A tyrosine juts from a helix of Prp, a ribosomal processing cysteine protease from Spirochaetota, next to a short stretch of strand. This is where our starting nanobody rests its CDR3 loop. Nothing here comes from experiment: the structures and the effects on binding are all computed.

The target, possibly one domain of the full protein: MIEVRACLGADGVLRRVDSSGHAGTGSAGRDLVCAAVSVLLRTAYEVLAQVPGTRVEGSAPEPGSLWFSLRDYPPGDADRLKGIGDFLLTGLSGLEREYPGALKLTMERHWREGYGS

The starting nanobody: QVQLVESGGGLVQAGDSLRLSCAASGLVSKIIAMGWFRQAPGREREFVASINLIGSTDYGTDSVKGRFAISRDNAKNTMYLQMNSLKPEDTAVYYCAAKVVDRNLKPSNYWGQGTQVTVSS

Co-folded model of the target and the binder:
């Protein structure tokens, strides 16, 4: 099972994502979930990193392990950044609904800036 | 590795136009965005404009937006900055930049050597 943990700030901006695990043993449908989660996470990272004035950190040290964190951004871009996060979480939530037991999405709010990754 | 070479700078009068070019070479397939920054003497380097892989653009200030236009020719791996209605405050060294992100989410920024733009009144 892939586990994705997302932390949102009070303003609704996605502050951190941690992803670990594999879709599990067996079917071609689980291979699709792994690929879809990877594309969604990596694309979200790239789009966040392209926003001028943002500071994004991340690591994908091995297969099935990825995290990224939005460390800083211009306050005037909060709505844009919220939109990127909403797109990602909507996609992940859709995969969770369609492929039960392959992906678990956990969402938390009120992330404290400057602590951990 | 990515190498960036700027050209098209020079001395012009207020109200003139210039087009800057930035040719990218090396591992250009890894570039996710390119952009222009400028630095005037005694000031910090400031963001001017950027363009991503799908052609979406961003501009640093309202005074730049509307006078400057960034574009890219993917076939030539070349980015352009069209600068219209130039003002003396646009005088700076203009730097081309490229952002590369590897599969391990380790970002790298590459910079050109800069081209001087001087706008006299």
């Amino acid at each position: 099972m892939i586990e994705v943990r997302a932390c949102l700030g009070a303003d609704g901006v996605l502050r951190r994502v941690d992803s670990s695990g594999h879709a599990g043993t067996g079917s071609a449908g689980r291979d699709l979930v792994c690929a879809a989660v990877s594309v969604l996470l990596r694309t979200a990272y790239e789009v966040l990193a392209q926003v001028p004035g943002t500071r994004v950190e991340g690591s994908a040290p091995e297969p099935g392990s990825l995290w990224f964190s939005l460390r800083d951004y211009p306050p005037g871009d909060a709505d844009r950044l919220k939109g990127i996060g909403d797109f990602l979480l909507t996609g992940l939530s859709g995969l969770e609904r369609e492929y039960p037991g392959a992906l678990k999405l956990t969402m938390e709010r009120h992330w404290r800036e400057g602590y951990g990754s | 590795q990515v190498q960036l070479v700027e050209s098209g700078g020079g001395l012009v009068q207020a109200g003139d136009s210039l087009r800057l070019s930035c040719a990218a070479s090396g591992l250009v397939s890894k570039i996710i965005a390119m952009g222009w920054f400028r630095q005037a003497p005694g000031r910090e380097r400031e963001f001017v404009a950027s363009i991503n892989l799908i052609g979406s653009t961003d501009y640093g200030t309202d005074s730049v937006k509307g006078r400057f236009a960034i574009s890219r020719d993917n076939a030539k791996n070349t980015m352009y900055l069209q600068m219209n209605s130039l003002k003396p405050e646009d005088t700076a060294v203009y730097y081309c930049a490229a952002k590369v992100v590897d599969r391990n989410l380790k970002p790298s920024n590459y910079w050109g050597q800069g081209t001087q733009v001087t706008v006299s009144s």

Numbering runs sequentially along each chain, without an antibody scheme. The target's tyrosine is Y45, and it shares its helix with R42, E46, A49 and Q50. A loop carrying P52 leads to the strand holding V56, G58 and S59, followed by A60 in another loop. L66 lies on a second strand and R80 on another helix.

Each mutant is built from the incumbent, the best design so far, and compared with it. Replacements are always in the binder.

## Mutant 1: I32N+P107K

I32, in CDR1, lies against the target's E46 and Q50, while P107, in CDR3, only grazes Y45. With I32N+P107K, the binder is expected to bind more tightly, and this becomes the incumbent.

N32 hydrogen-bonds to E46, and K107 to the backbone of V56. The binder's K99 also trades its packing on A49 for a bond to that residue's backbone. The added polar contacts may explain the gain, though neither replacement can claim it alone.

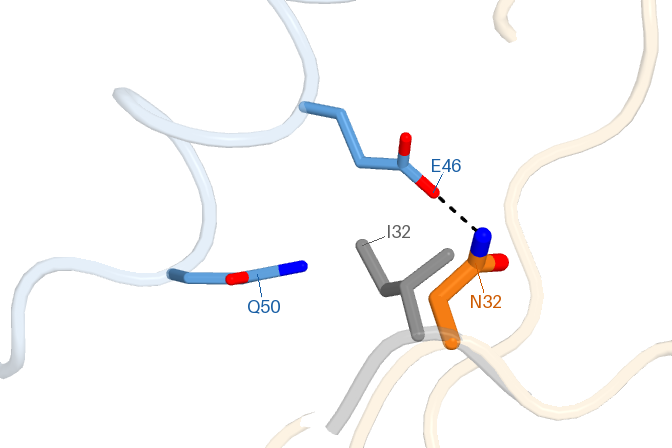
I32N beside the target's E46 and Q50, with the old side chain in gray, the new one in orange and target residues in blue. These views use one predicted model apiece and draw its polar contacts as dashes; only those that persist from model to model count as bonds in the text.

## Mutant 2: D58A+K107N

D58, in CDR2, touches the target's P52 and forms a salt bridge with R80. K107 bonds to the V56 backbone. In the model, D58A+K107N appears to impair binding, so the incumbent stays.

N107 keeps the V56 bond and adds one to Y45, but A58 has no lasting contact. The lost salt bridge is the likelier culprit, although the two replacements are not separated.

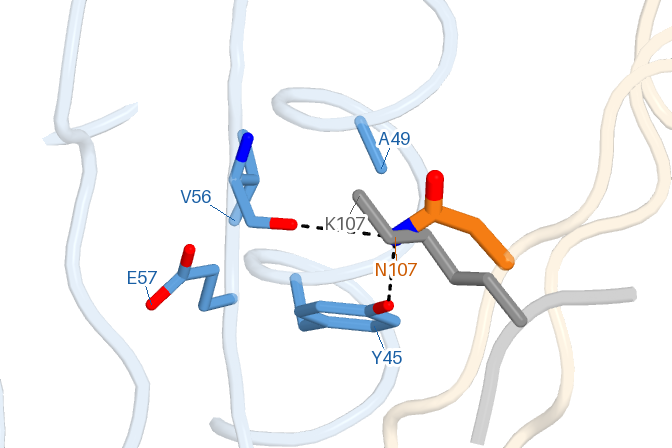
K107N with the target's Y45, A49, V56 and E57.

## Mutant 3: K107L

This time the lysine bonded to the V56 backbone is replaced alone. With K107L, predicted affinity goes up, and we have a new incumbent.

L107 gives up the hydrogen bond and settles against Y45 and A49, while the binder's N32 gains contacts with Q50. An aromatic ring and a methyl group make a greasy patch, and covering it with leucine is probably worth more than an exposed polar bond.

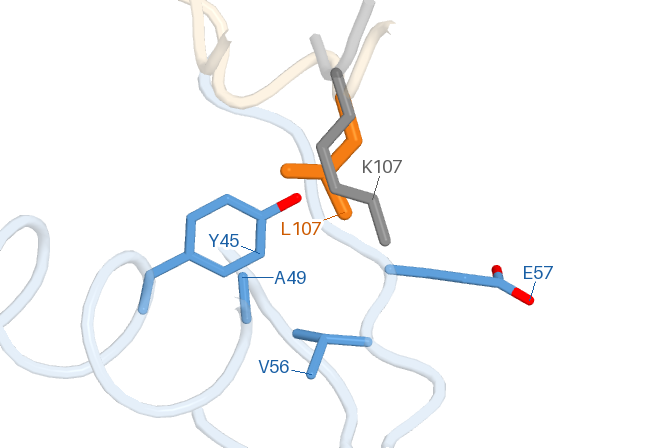
K107L with the target's Y45, A49, V56 and E57.

## Mutant 4: N52R+N104K

N52, in CDR2, touches and hydrogen-bonds to the target's Q50. N104, in CDR3, pairs backbone to backbone with A60. The computed effect of N52R+N104K is neutral, and neither is kept.

K104 preserves the backbone pairing. R52 adds a bond to the Q50 backbone but brings positive charge near R80, and the binder's R103 now sits close to the like-charged R42. Gains and repulsions may cancel.

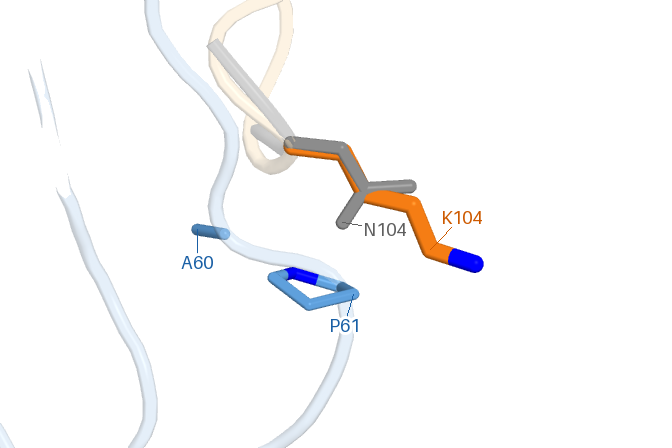
N104K next to the target's A60 and P61.

## Mutant 5: L105I

L105, in CDR3, nestles among the target's Y45, G58, S59 and L66, and its backbone bonds to Y45. Carrying L105I, the binder is predicted to bind worse than the incumbent.

Isoleucine touches the same residues, so the contacts don't explain the drop. Its branch lies closer to the backbone, which may suit this pocket less well.

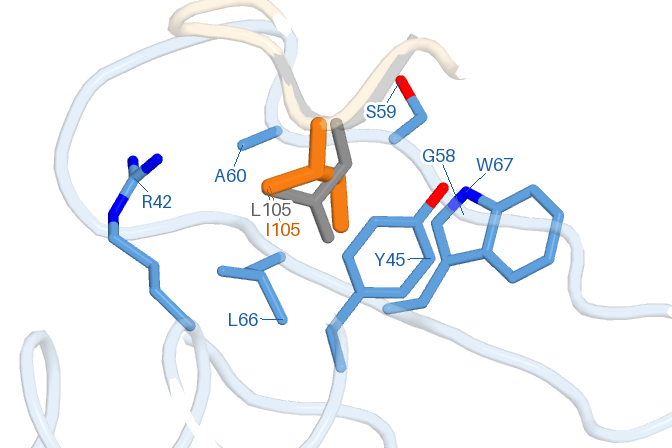
L105I among the target's Y45, G58, S59 and L66.

## Mutant 6: N32I+K99R

N32 now hydrogen-bonds to Q50 and the E46 backbone, and K99 to the A49 backbone. With N32I+K99R, the binder is expected to bind just as tightly, leaving the incumbent in place.

R99 makes the same bond as lysine. I32 lies against E46 and Q50 and keeps its backbone bond to Q50. Packing seems able to substitute for asparagine's polar contacts, a reason not to credit I32N for the first mutant's gain.

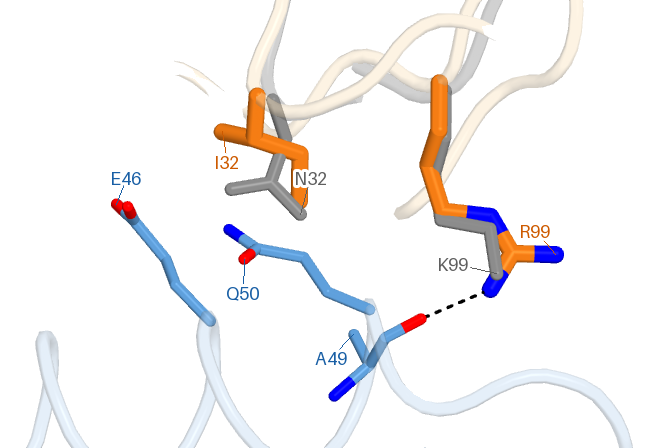
N32I and K99R near the target's E46, A49 and Q50.

## Mutant 7: A33V+S56T

A33, in CDR1, just brushes the target's Q50, and S56, in CDR2, has no stable contact. A33V+S56T appears to improve binding in the model, and both replacements join the incumbent.

V33 reaches far enough to pack against Q50, and T56 lightly touches R80. A little extra bulk plausibly fills gaps at the interface, though the share of each is unknown.

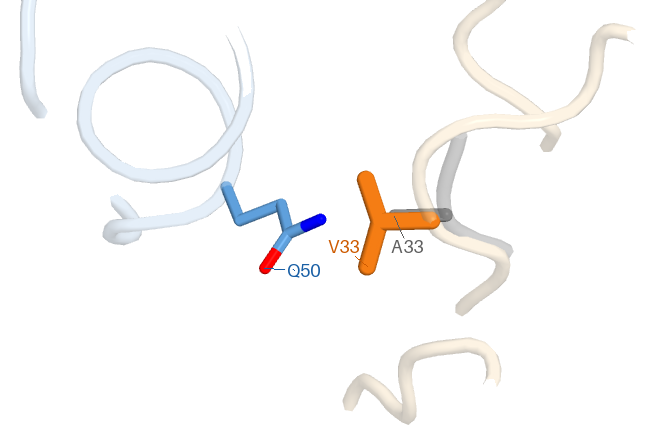
A33V beside the target's Q50.

## Mutant 8: N52S+N109D

N52 still bonds to and leans on the target's Q50, whereas N109, in CDR3, holds no contact. With N52S+N109D, predicted affinity stays put, and so does the incumbent.

S52 hardly reaches Q50, D109 finds no partner, and the binder's K99 loses its bond to A49. These hydrogen bonds apparently contribute little.

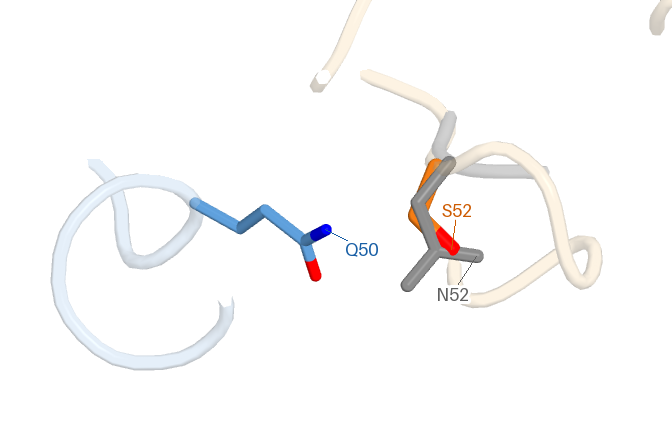
N52S beside the target's Q50.

## Mutant 9: K30R+N52S

The same replacement of the Q50-bonded asparagine comes with one at K30, a CDR1 residue with no steady partner. The predicted effect of K30R+N52S is neutral, and the pair is set aside.

R30 stays out of the interface and S52 again only skims Q50, suggesting that the asparagine is dispensable.

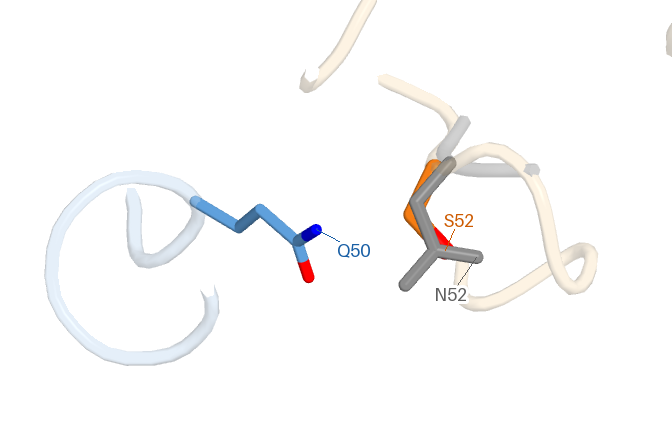
N52S and the target's Q50 in the K30R+N52S mutant.

## Mutant 10: N52W+L105D

N52 sits against the target's Q50, and L105 fills its pocket beside Y45, where it now also touches A60. Carrying N52W+L105D, the binder is predicted to bind far worse than the incumbent.

No reliable complex emerges, so there are no new contacts to read. Burying a carboxylate in place of leucine should be costly, but the bulky tryptophan could also contribute.

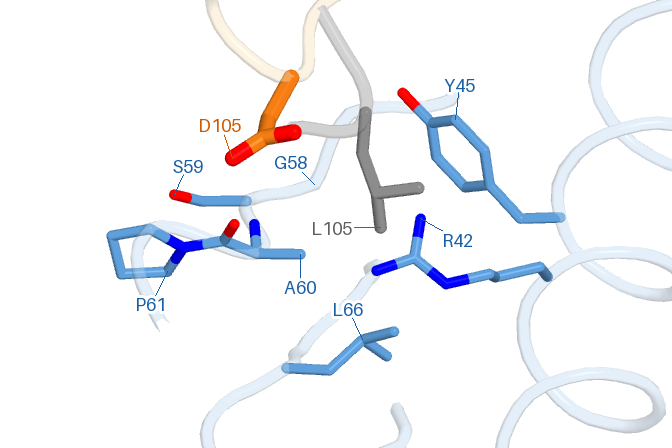
L105D laid onto the earlier design's pose, near the target's Y45, G58, S59 and L66.

## Mutant 11: N32Y+S50F

N32 bonds to the target's E46 and Q50, while the binder's S50, in CDR2, grazes P52. With N32Y+S50F, the binder is expected to bind less tightly, and the pair is dropped.

Y32 lies across E46, A49 and Q50 without the hydrogen bonds, and F50 makes no lasting contact. The binder's framework residue F47 also loses its hold on P52. Two new rings may crowd this side of the interface.

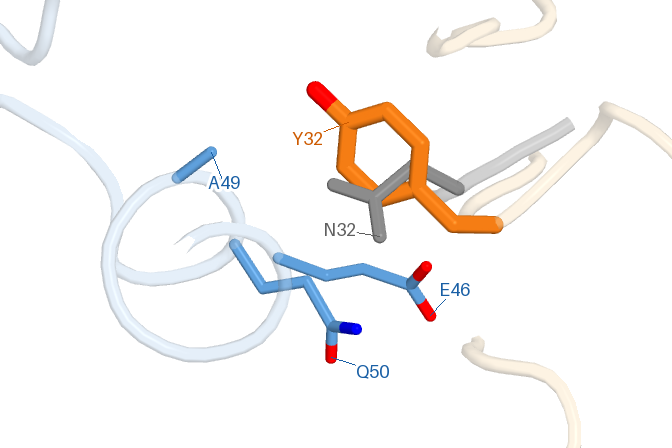
N32Y with the target's E46, A49 and Q50.

## Mutant 12: N104I

N104 rests on the target's A60 and pairs with its backbone. In the model, N104I appears to impair binding severely, so asparagine stays.

The binder shifts pose, and I104 ends up against the target's L89, T90, S93 and M107. Lysine preserved the A60 pairing earlier, so asparagine itself is not required. A β-branched, hydrophobic residue may disfavor the loop shape that the pairing needs.

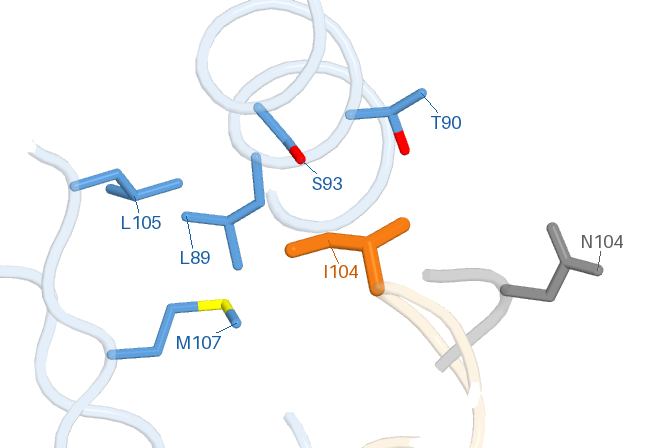
N104I near the target's L89, T90, S93 and M107, with the old binder laid onto the new pose.

## Mutant 13: N52S

Now N52, with its hydrogen bond to the target's Q50, is replaced on its own. With N52S, computed affinity is about the same, and the incumbent stands.

S52 touches Q50 without bonding to it, and the binder's N32 loses a bond to Q50 too. This supports the idea that Q50 needs no particular set of polar partners.

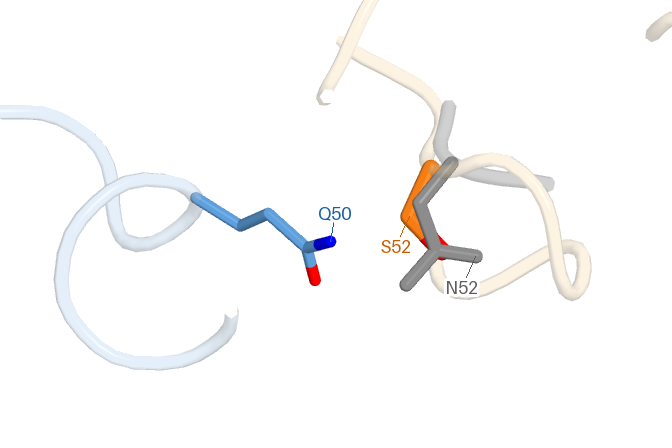
N52S alone, beside the target's Q50.

## Mutant 14: K99G+N104W

K99 bonds to the target's A49 backbone, and N104 to that of A60. The predicted effect of K99G+N104W is strongly negative, and neither is kept.

The model cannot place the binder with confidence. Glycine could loosen CDR3, or tryptophan could disrupt the A60 pairing, and we cannot tell which.

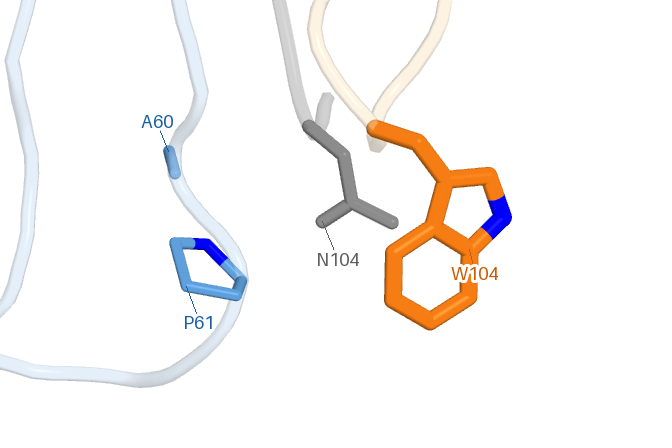
N104W laid onto the earlier design's pose, by the target's A60 and P61.

## Mutant 15: L105F

L105 is enclosed by the target's Y45, G58, S59, A60 and L66. Carrying L105F, the binder is predicted to bind worse than the incumbent.

The ring reaches further, adding L41, R42 and F68, while the backbone bond to R42 passes from the binder's R103 to V101 and D102. The loop seems to rearrange around an oversized side chain, so the extra contacts may come with strain.

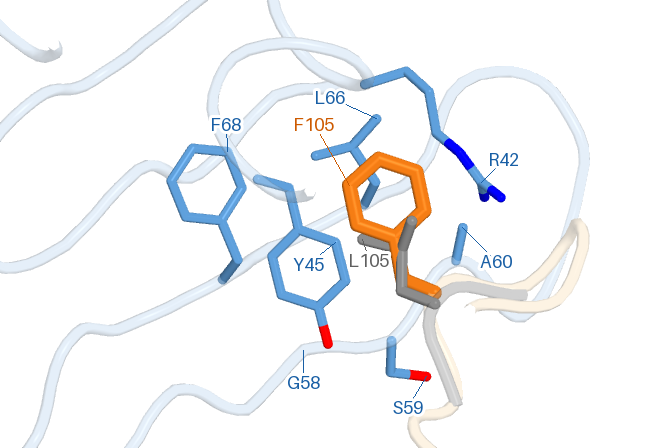
L105F among the target's R42, Y45, L66 and F68.

## Mutant 16: L105Q

Here the leucine tucked between the target's Y45 and L66 becomes a polar residue of similar size. With L105Q, the binder is expected to bind far less tightly, and leucine remains.

No trustworthy pose is found. An amide buried here would probably shed water without finding enough hydrogen-bond partners.

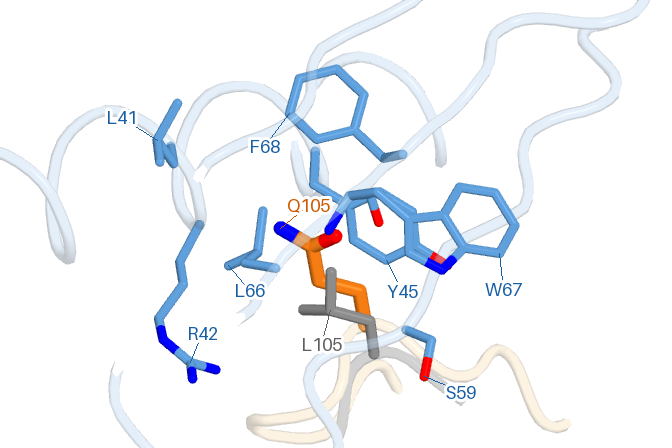
L105Q laid onto the earlier design's pose, near the target's Y45, S59, L66 and F68.

## Mutant 17: T56S+L105V

T56 lightly touches the target's R80, and L105 occupies the pocket by Y45. T56S+L105V appears to impair modelled binding greatly, and is discarded.

V105 keeps leucine's neighbors, but S56 loses R80 and the binder's L107 slips off Y45. Shorter and β-branched, valine may underfill the pocket, though reverting position 56 could share the blame.

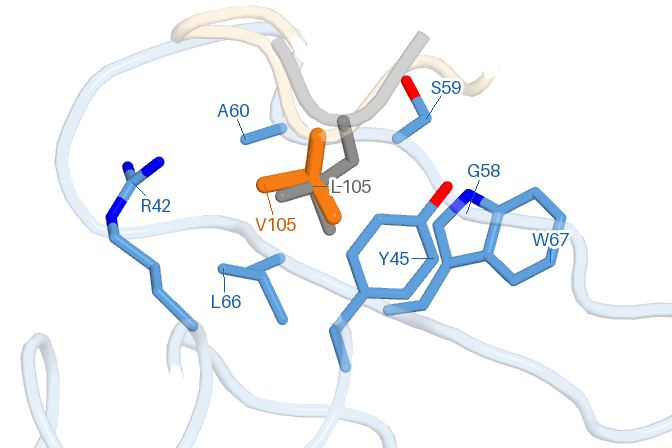
L105V among the target's Y45, G58, S59 and L66.

## Mutant 18: L107Y

L107 covers the target's Y45 and A49. With L107Y, predicted affinity falls sharply, and the incumbent is unchanged.

Y107 covers the same pair. The binder's K106 gains a bond to the G58 backbone, and N32 loses its bond to E46. These changes hardly explain so large a drop, though the ring may be too bulky for the patch.

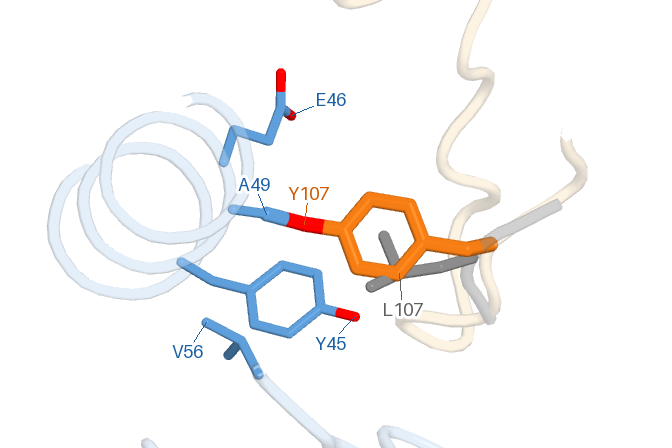
L107Y with the target's Y45, E46, A49 and V56.

## The resulting design

The best design overall is mutant 7, which differs from the start by I32N+A33V+S56T+P107L. It is predicted to bind far better than the starting nanobody, with a confidently modelled interface.

Its sequence: QVQLVESGGGLVQAGDSLRLSCAASGLVSKINVMGWFRQAPGREREFVASINLIGTTDYGTDSVKGRFAISRDNAKNTMYLQMNSLKPEDTAVYYCAAKVVDRNLKLSNYWGQGTQVTVSS

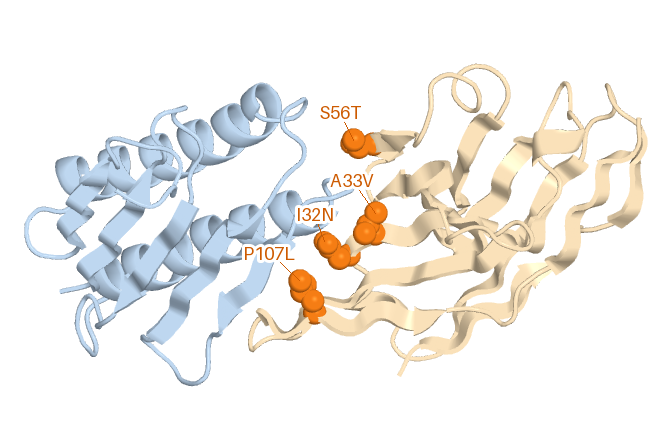
The final complex, with the target in pale blue, the binder in pale orange and side chains that differ from the start as orange spheres.

## What Prp wants from a binder

The predictions favor a CDR3 wrapped around the target's Y45, with the binder's V101, L105 and L107 against the tyrosine. Position 105 wants leucine: every mutant with a smaller, larger, β-branched or polar residue there is predicted to bind worse. At 107, leucine over Y45 and A49 is favored above lysine or tyrosine. Position 104 should preserve the backbone pairing with A60, as asparagine and lysine do. Avoid isoleucine there, and be wary of tryptophan.

On the other side, the predictions favor keeping the binder's D58 paired with the target's R80, and V33 together with T56, although that evidence comes from double replacements. The region around Q50 is more forgiving, accepting asparagine or isoleucine at binder position 32 and asparagine or serine at 52. Across the site, side chains that fit closely fare better in the models than large aromatics that simply touch more of the target.